# Fitting a helical minibinder to a greasy patch with a charged rim

A patch of leucine and valine offers a binder plenty of hydrocarbon to bury. On this target, a Pseudomonas integrating conjugative element protein, the patch lies between a loop with exposed backbone groups and a helix bearing opposite charges. A binder has to cover the greasy middle without stranding those polar neighbours away from water.

Target sequence: MPVRTARMTPGTVQGRIINAPGLQPLFLVGDDETSRRWLQERGAVLKQMQAVGLVVNVATPERLAVVRSWLPDALVSPASGDELSQRLGLNHYPVLITPTAIEQ

Starting minibinder, 73 residues long: NEEEELEREVREAYQIARRMMRAVQRGRPISPRLRRRLRRLVRYRERLTGSDDEAIKIFEFFVDLGLALLEQQ

Predicted structure:
Amino acid sequence: MPVRTARMTPGTVQGRIINAPGLQPLFLVGDDETSRRWLQERGAVLKQMQAVGLVVNVATPERLAVVRSWLPDALVSPASGDELSQRLGLNHYPVLITPTAIEQ
Amino acid sequence: NEEEELEREVREAYQIARRMMRAVQRGRPISPRLRRRLRRLVRYRERLTGSDDEAIKIFEFFVDLGLALLEQQ
């Protein structure tokens, strides 16, 4: 750390259909207030589907711990989201990626 | 067939990355077996020809994530 994703900012994500058989659910978040609300609203569903999380903008281990506290017991790692942004046309987080959809 | 092979390799890439994420989060070394499994995926990636396929893009992301996690060791 720091981990930065220059291509992505907090914001609205329009849902769309994709085709990625073999993928298991993955979510992208930051340490911002929009990500916090989303995680607290979606937390039960994300845990039920065993989604893994990437924290795509986080400056310090202390902030990473704060993000992890919003969804305890989930696997959440700091990682740049720039490659996924480029490959999948993602500009904003929070976002959930499943085998069939990109959605907020 | 090639579509079924890609599906299996996407699943494998995801699972390897997930296990590496767990090891790093727990402060544990990434096992030699996981490292070997990632190297096989790097070789499979070299056989992929250019595509706009979302599954290929996701596969390549997870391989690169795994390589980045190894660099943290």
């Amino acid at each position: 750390m720091p981990v930065r994703t220059a291509r992505m900012t907090p914001g609205t994500v329009q849902g769309r259909i994709i085709n990625a058989p073999g993928l298991q659910p993955l979510f992208l978040v930051g340490d911002d207030e929009t990500s916090r609300r989303w995680l607290q609203e979606r937390g039960a569903v994300l845990k039920q589907m065993q989604a893994v999380g990437l924290v795509v903008n986080v400056a310090t281990p202390e902030r990473l711990a704060v993000v992890r506290s919003w969804l305890p017991d989930a696997l959440v790692s700091p990682a740049s989201g720039d490659e996924l942004s480029q490959r999948l046309g993602l500009n904003h987080y929070p976002v959930l990626i499943t085998p069939t959809a990109i959605e907020q | 067939n090639e579509e079924e092979e890609l599906e299996r390799e996407v699943r494998e890439a995801y699972q390897i990355a997930r296990r590496m994420m767990r090891a790093v989060q727990r402060g544990r070394p990434i096992s030699p077996r996981l490292r070997r499994r990632l190297r096989r995926l790097v070789r499979y990636r070299e056989r992929l020809t250019g595509s706009d396929d979302e599954a290929i893009k996701i596969f390549e992301f997870f391989v690169d994530l795994g390589l980045a996690l190894l660099e943290q060791q």

Every structure and binding effect described here was computed rather than measured. In each round, a script made one or more swaps in the template, the best binder so far. The starting design met the target through its first and third helices.

## Round 1: Leu65Ile

Leu65, on the binder's third helix, only grazed the target's Leu54 and Ala79. The bottom line on Leu65Ile was poorer predicted binding. Isoleucine brushed Ala79 alone, and binder Gln15 lost its hydrogen bond to target Gln24. Branching closer to the backbone may have shortened the side chain's useful reach.

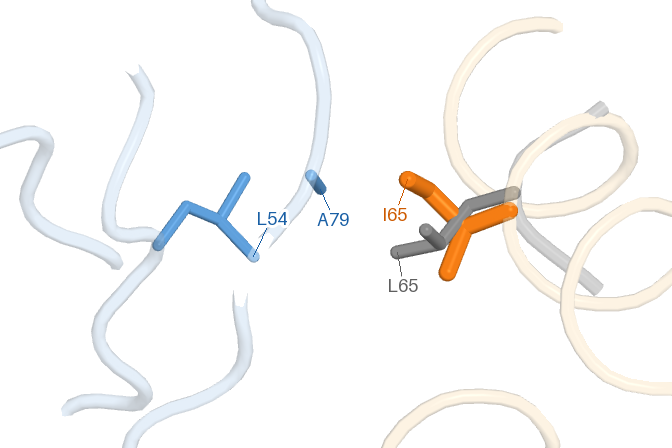
Leu65Ile, with the old side chain in gray, the new one in orange, and target Leu54 and Ala79 in blue. In every panel, a dashed line is a polar contact in that particular model; the text counts only contacts that most of the models share.

## Round 2: Glu54Tyr

Binder Glu54, also on the third helix, rested against target Ile18 and hydrogen-bonded to the backbone of Asn19. With tyrosine there, the complex was predicted to be about as stable as before, so the template stayed.

Tyrosine touched target Ile18 and Leu88 and hydrogen-bonded to Arg16. However, the Asn19 bond vanished, as did bonds from binder Tyr14 and Gln25 to the target's backbone. Gains and losses plausibly cancelled.

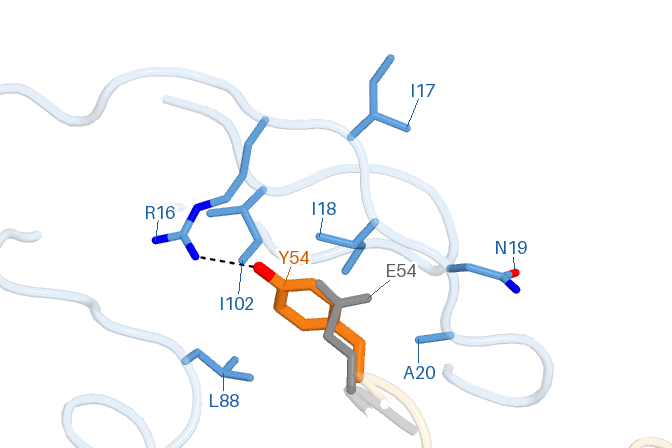
Glu54Tyr among target Arg16, Ile18, Asn19 and Leu88.

## Round 3: Arg11Ile + Tyr14Arg + Met21Gly + Phe61Tyr

On the binder's first helix, Arg11 touched target Gly22, Tyr14 met Leu23, Gln24, Val52 and the Pro25 backbone, and Met21 covered Val52, Leu75 and Ser77. On the third, Phe61 sat against target Leu54, Glu83 and Leu84.

After these swaps, predicted affinity was far lower, and the binder could not be placed reliably. Glycine removed a greasy side chain and arginine brought charge toward the patch, but no single swap could be blamed.

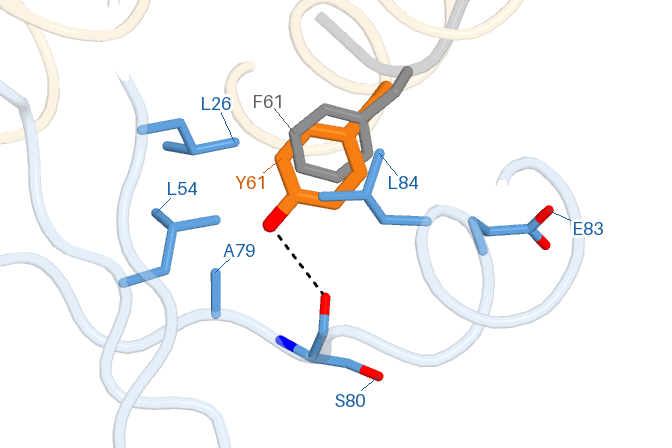
Phe61Tyr beside target Leu26, Leu54, Glu83 and Leu84.

## Round 4: Arg11Tyr + Arg18Gln + Met21Tyr + Phe61Val

Binder Arg11 bordered target Gly22, Arg18 and Met21 shared target Val52 and Leu75, and Phe61 reached target Leu54 and Leu84. The verdict was much poorer predicted binding, with no dependable bound structure. Valine may have left a hollow where the ring had been, or tyrosine may have crowded methionine's place.

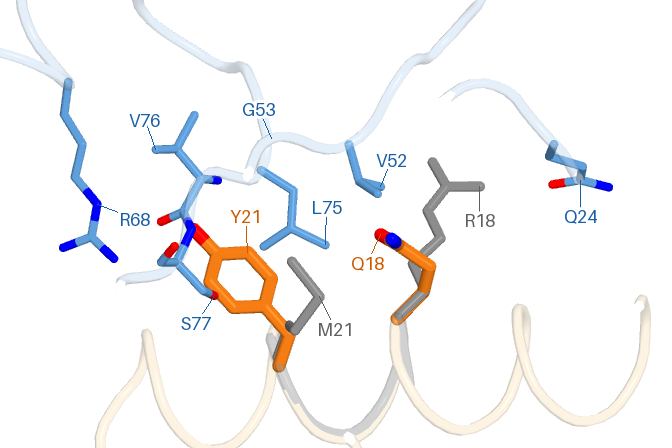
Met21Tyr and Arg18Gln laid onto the earlier design's pose, near target Val52, Leu75 and Ser77.

## Round 5: Glu7His + Arg22Val + Glu60Gln + Phe62Tyr

The binder's first-helix Glu7 and Arg22 touched target Pro21 and Leu75, respectively. Its third-helix Glu60 formed a salt bridge with target Arg87, while Phe62 lay against target Leu23 and Leu26. A binder acquiring all four swaps was expected to form a far less stable complex.

Val22 still reached Leu75, but His7 and Gln60 made no lasting contact. Tyr62 exchanged its leucine packing for a hydrogen bond to the backbone of target Gln24, perhaps too little to repay the combined losses.

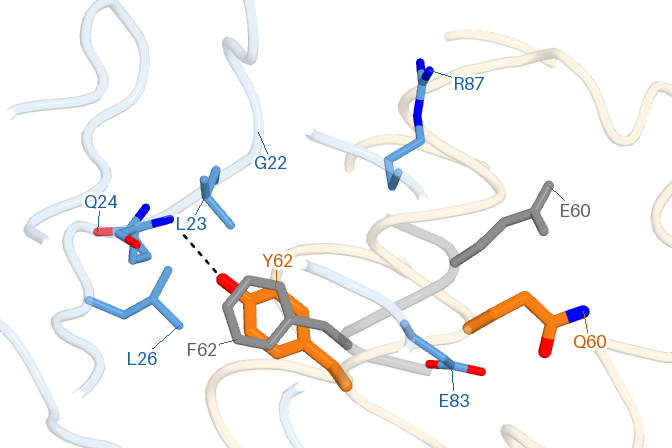
Phe62Tyr and Glu60Gln with target Leu23, Gln24, Leu26 and Arg87.

## Round 6: Glu7Arg + Tyr14Arg + Arg18Phe + Asp64Asn

Binder Glu7 and Tyr14 lined the target's loop from Pro21 to Pro25, and Arg18 lay over target Val52 and Leu75. Third-helix Asp64 paired with target Arg87 while sitting close to the like-charged Glu83.

Modelled affinity was much lower afterward, and no trustworthy arrangement emerged. Tyr14Arg had now appeared in two unfavourable combinations, which cast suspicion on a charge there without isolating it.

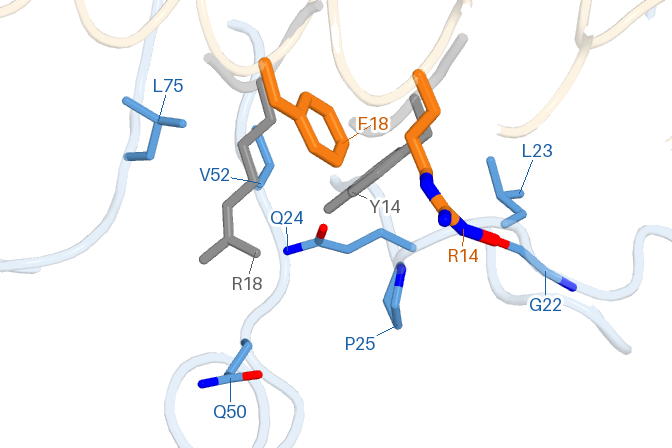
Tyr14Arg and Arg18Phe near target Gln24, Pro25, Val52 and Leu75.

## Round 7: Glu54Asp

This swap shortened binder Glu54, the partner of target Ile18 and the Asn19 backbone, by one carbon. The upshot was improved predicted binding, and the variant became the template.

Aspartate kept both contacts, while binder Gln15 lost its bond to target Gln24, so the contacts did not explain the gain. One possibility is that a shorter side chain gave up less freedom in making the same hydrogen bond.

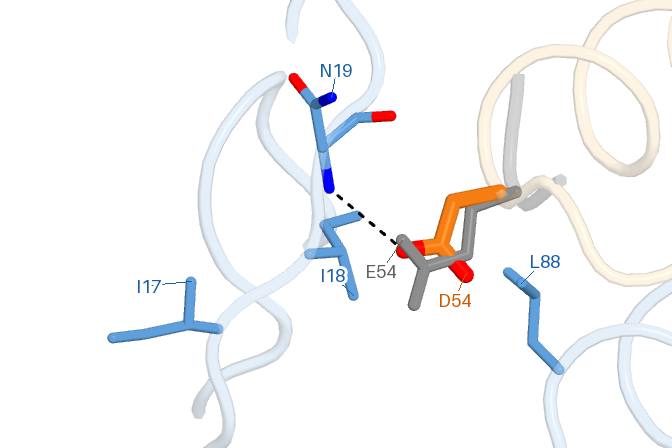
Glu54Asp beside target Ile17, Ile18, Asn19 and Leu88.

## Round 8: Asp53Gln

Next door, in a binder loop, Asp53 only skimmed target Asn19. With glutamine in its place, the complex was expected to be about as stable, and the swap was not kept. Gln53 found no steady partner, suggesting that this position contributed little to the interface.

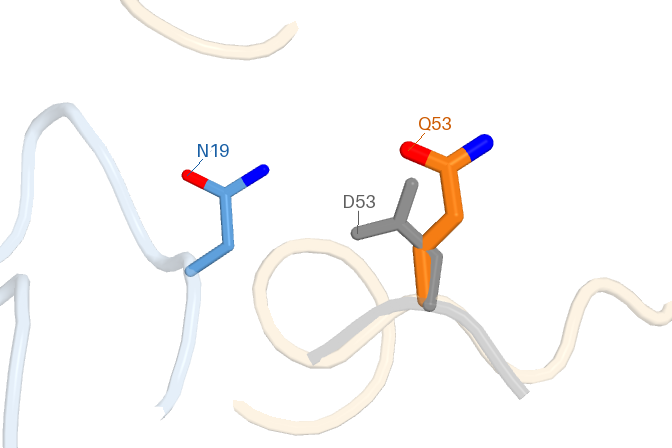
Asp53Gln near target Asn19.

## Round 9: Arg11Gln + Arg18Asp + Lys57Ala + Phe61Leu

Binder Arg11 met target Gly22, and Arg18 met Val52 and Leu75. On the third helix, Lys57 lay along target Arg87 and Leu88 and hydrogen-bonded to the Arg87 backbone, a turn away from Phe61 on target Leu54 and Leu84.

After the swaps, computed affinity was far lower, and the binding geometry was uncertain. Trimming Lys57 and Phe61 together might have loosened the hold on the target's helix, though the other swaps could also have mattered.

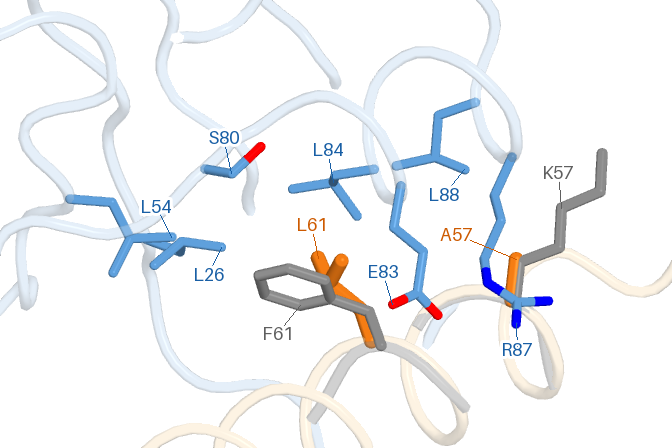
Phe61Leu and Lys57Ala laid onto the earlier design's pose, with target Leu54, Leu84, Arg87 and Leu88.

## Round 10: Lys57Leu

Here binder Lys57, with its packing against target Arg87 and Leu88 and its backbone hydrogen bond, was changed alone. The bottom line was much poorer predicted binding.

Leucine touched both residues but could not make the bond. Binder Phe61 and Asp64 also slipped off target Glu83, and gains elsewhere, including a salt bridge from binder Glu60 to Arg87, did not compensate. Lysine's amine probably helped to position this helix.

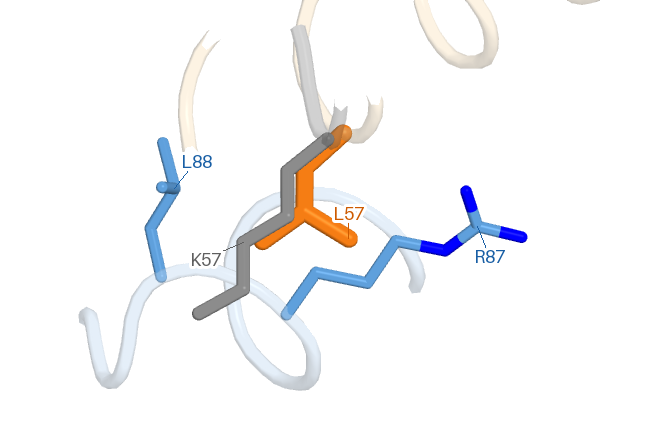
Lys57Leu against target Arg87 and Leu88.

## Round 11: Tyr14Ile + Arg22Phe + Phe62Tyr + Asp64Arg

In this template, Tyr14 touched target Gln24 and Val52, Arg22 touched Leu75, Phe62 covered Leu23 and Leu26, and Asp64 sat by Glu83 and Arg87. Given these swaps, the modelled complex was far less stable.

Arg64 formed a salt bridge with Glu83, and Phe22 kept Leu75. Ile14, however, traded Val52 for Leu23, and Tyr62 made only glancing contact. Both variants carrying Tyr62 had lost packing there, hinting that a hydroxyl suited these leucines poorly.

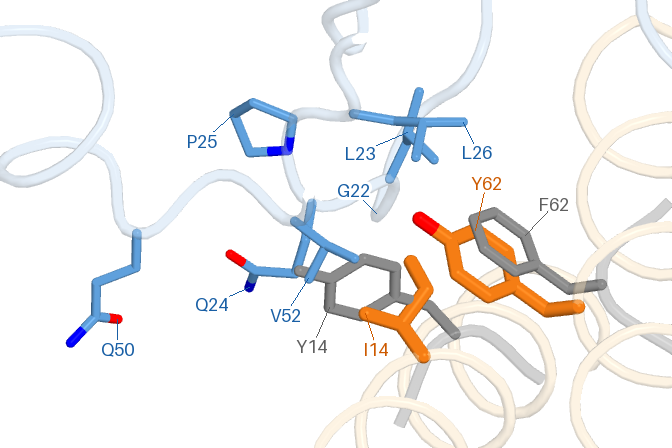
Tyr14Ile and Phe62Tyr among target Leu23, Gln24, Leu26 and Val52.

## Round 12: Val10Leu

Val10, on the binder's first helix, rested on the target's loop at Gly22 and Leu23. After Val10Leu, predicted affinity was about the same, and the template kept valine. The longer side chain also reached target Ala20, but that extra touch apparently added little.

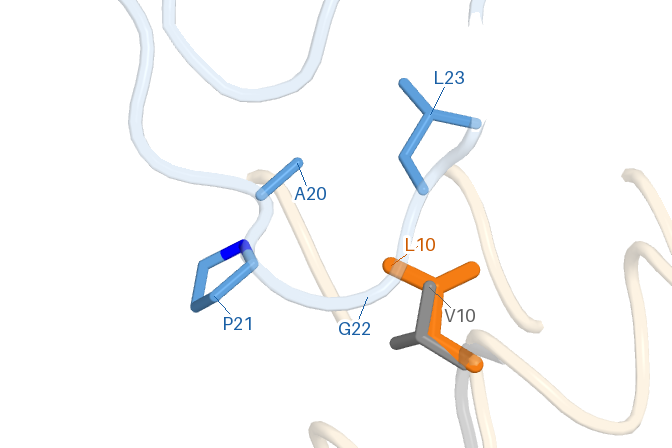
Val10Leu along the target loop from Ala20 to Leu23.

## Round 13: Val10Leu + Gln25Arg + Asp54Phe + Phe61Glu

Binder Val10 and Asp54 contacted the target's loop, first-helix Gln25 hydrogen-bonded to target Arg68, and Phe61 lay on target Leu54, Glu83 and Leu84. The result was much poorer predicted binding.

Phe54 found broad hydrophobic contact but gave up the bond to target Asn19. Arg25 faced the positive Arg68. Glu61 paired with target Arg87, yet left Leu54 and sat near the negative Glu83, while binder Phe62 lost its leucine partners. Repulsion and weakened central packing were both plausible causes.

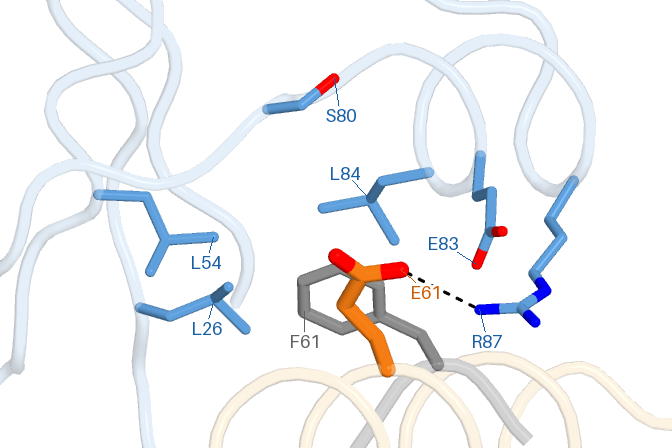
Phe61Glu with target Leu54, Glu83, Leu84 and Arg87.

## Round 14: Asp64Asn

Binder Asp64 had mixed company, a salt bridge with target Arg87 and a like charge in Glu83. With neutral asparagine there, the complex was predicted to be about as stable, so aspartate stayed. Asn64 lost the bridge and hydrogen-bonded to Glu83 instead, in what looked like an even trade.

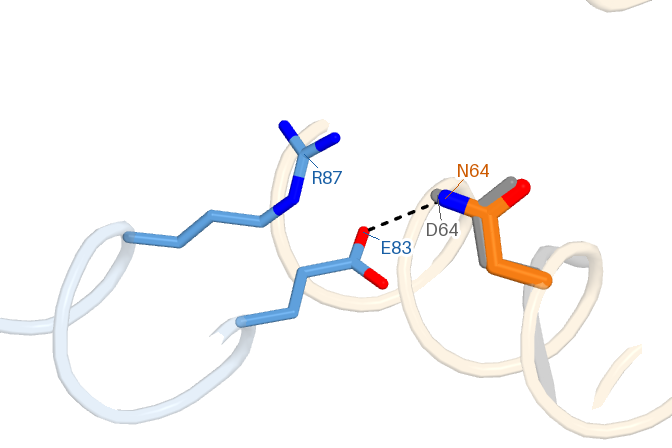
Asp64Asn beside target Glu83 and Arg87.

## Round 15: Val10Leu + Arg11Ala + Tyr14Phe + Gln25Val

All four positions lay on the binder's first helix. Val10 touched target Gly22 and Leu23, Arg11 touched Gly22, Tyr14 met Gln24 and Val52, and Gln25 bonded to Arg68. After these swaps, predicted affinity was higher, and all four entered the template.

Leu10 added target Ala20, while Ala11 and Phe14 preserved their predecessors' packing. Val25 lost the Arg68 bond and scarcely met the target, but binder Met21 now reached target Leu54. A less polar helix face may have settled better onto the patch. No swap could take individual credit, and Val10Leu alone had changed little.

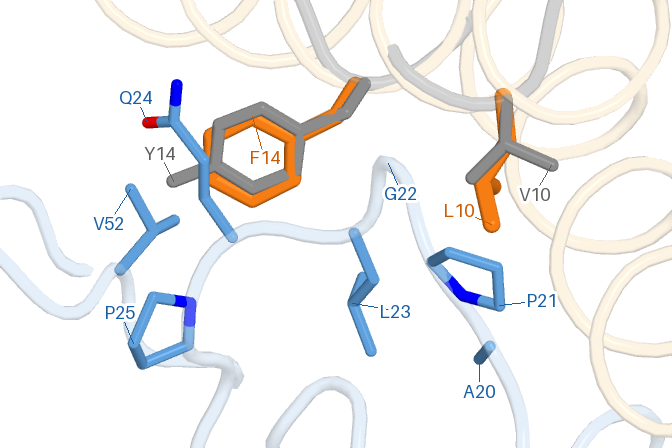
Tyr14Phe and Val10Leu with target Ala20, Gly22, Leu23, Gln24 and Val52.

## Round 16: Phe61His

Binder Phe61, still against target Leu54, Glu83 and Leu84, had so far been changed only alongside other residues. The verdict on Phe61His alone was poorer predicted binding. Histidine held only Leu84, and binder Met21 shifted from target Leu54 to Val76. The smaller, more polar ring probably filled this greasy space less well.

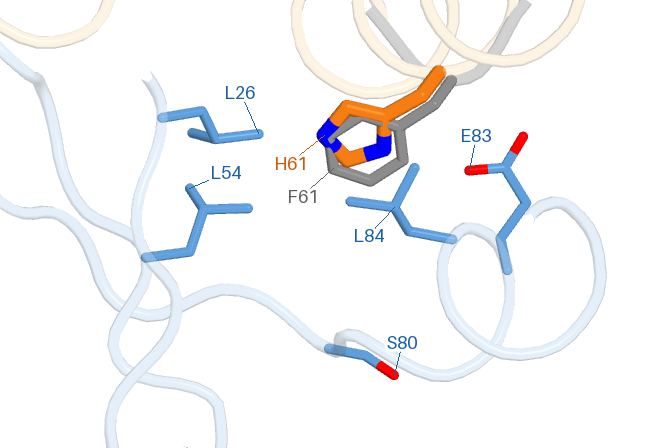
Phe61His among target Leu26, Leu54, Glu83 and Leu84.

## Round 17: Arg18Val

Binder Arg18 lay across Val52 and Leu75 on the target's strands. With valine substituted, the complex was expected to be about as stable, and the template was unchanged. Val18 kept both contacts, although binder Met21 lost target Val52 and Leu54. Arginine seemed to be contributing through its hydrocarbon stem more than its charge.

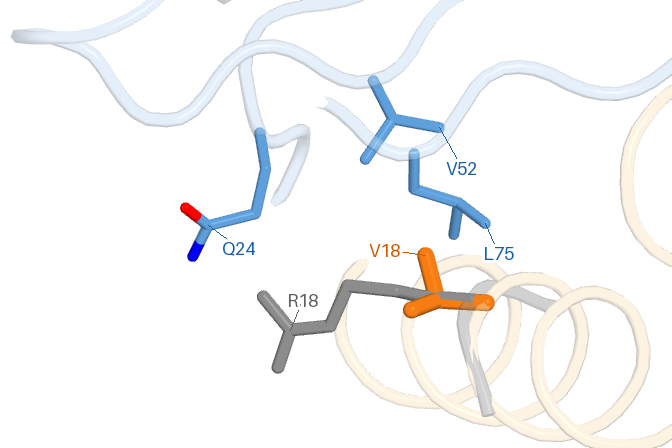
Arg18Val near target Gln24, Val52 and Leu75.

## Round 18: Leu10Val

This swap returned binder Leu10, which touched target Ala20, Gly22 and Leu23, to the starting residue. Afterward, computed affinity was about the same, and leucine stayed. Only the Ala20 contact disappeared. That agreed with round 12 and suggested that the gain in round 15 came mainly from among the other three swaps.

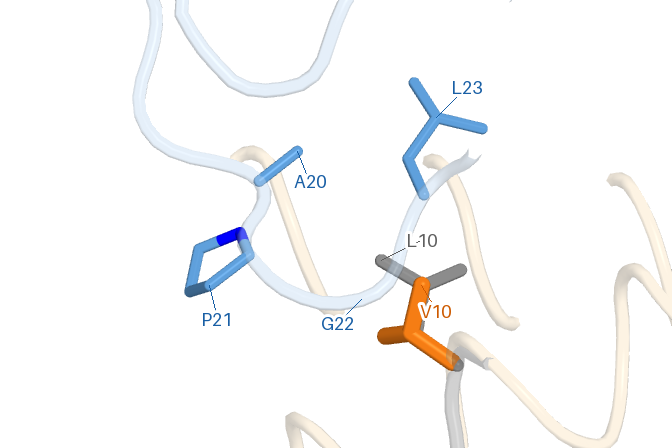
Leu10Val beside target Ala20, Pro21, Gly22 and Leu23.

## Round 19: Leu10Phe + Met21Pro + Asp54Ser + Phe61Ile

Binder Leu10 and Asp54 held the target's loop, Met21 spanned target Val52, Leu54, Leu75 and Ser77, and Phe61 linked target Leu54 with the helix at Glu83 and Leu84. The upshot was far poorer predicted binding, with no credible placement of the binder. Proline tends to disrupt helices and isoleucine lacks phenylalanine's broad ring, but the four effects could not be separated.

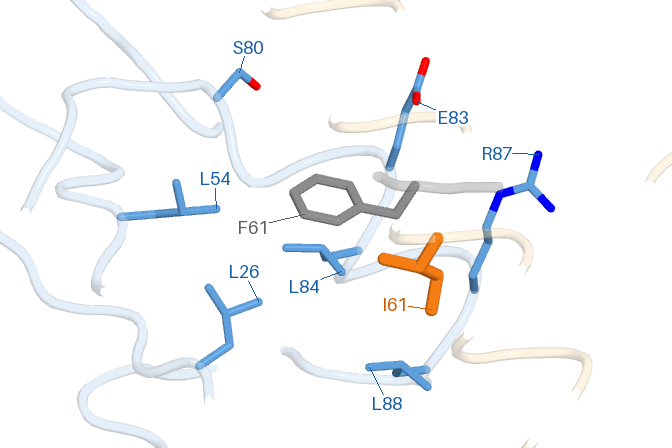
Phe61Ile with target Leu26, Leu54, Glu83 and Leu84.

## The resulting design

The best design by predicted binding was the template from round 15, which differed from the start by Val10Leu + Arg11Ala + Tyr14Phe + Gln25Val + Glu54Asp. Its interface was modelled with confidence.

Final sequence: NEEEELERELAEAFQIARRMMRAVVRGRPISPRLRRRLRRLVRYRERLTGSDDDAIKIFEFFVDLGLALLEQQ

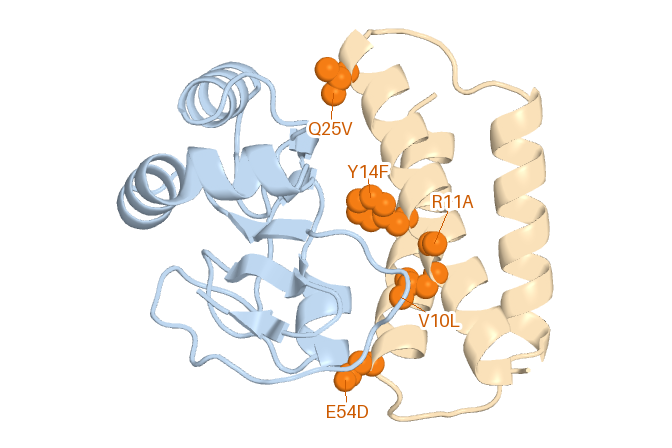
The whole final complex, with the target in pale blue, the binder in pale orange, and side chains that differ from the start as orange spheres.

## What this target wants from a binder

The predictions favoured a hydrophobic centre built from two helices. Binder Phe61, against target Leu54 and Leu84, had the clearest support, since histidine alone was a setback. Binder Phe14, Met21 and Phe62 completed the cover over target Leu23, Leu26, Val52 and Leu75. Large nonpolar side chains looked best there too, although that evidence came from combined swaps.

At the rim, the predictions favoured side chains that hydrogen-bonded to the target's backbone: lysine at binder position 57 for Arg87, and aspartate in preference to glutamate at 54 for Asn19. Binder positions 10, 18, 53 and 64 tolerated the single swaps tried, and small nonpolar residues served at 11 and 25 alongside Phe14.

The changes to avoid were replacing the amine of Lys57 with plain hydrocarbon, making the ring at 61 smaller and more polar, and exchanging Leu65 for isoleucine. Less certainly, the predictions also argued against charge at 14 or 61, a hydroxyl at 62, and glycine or proline at 21.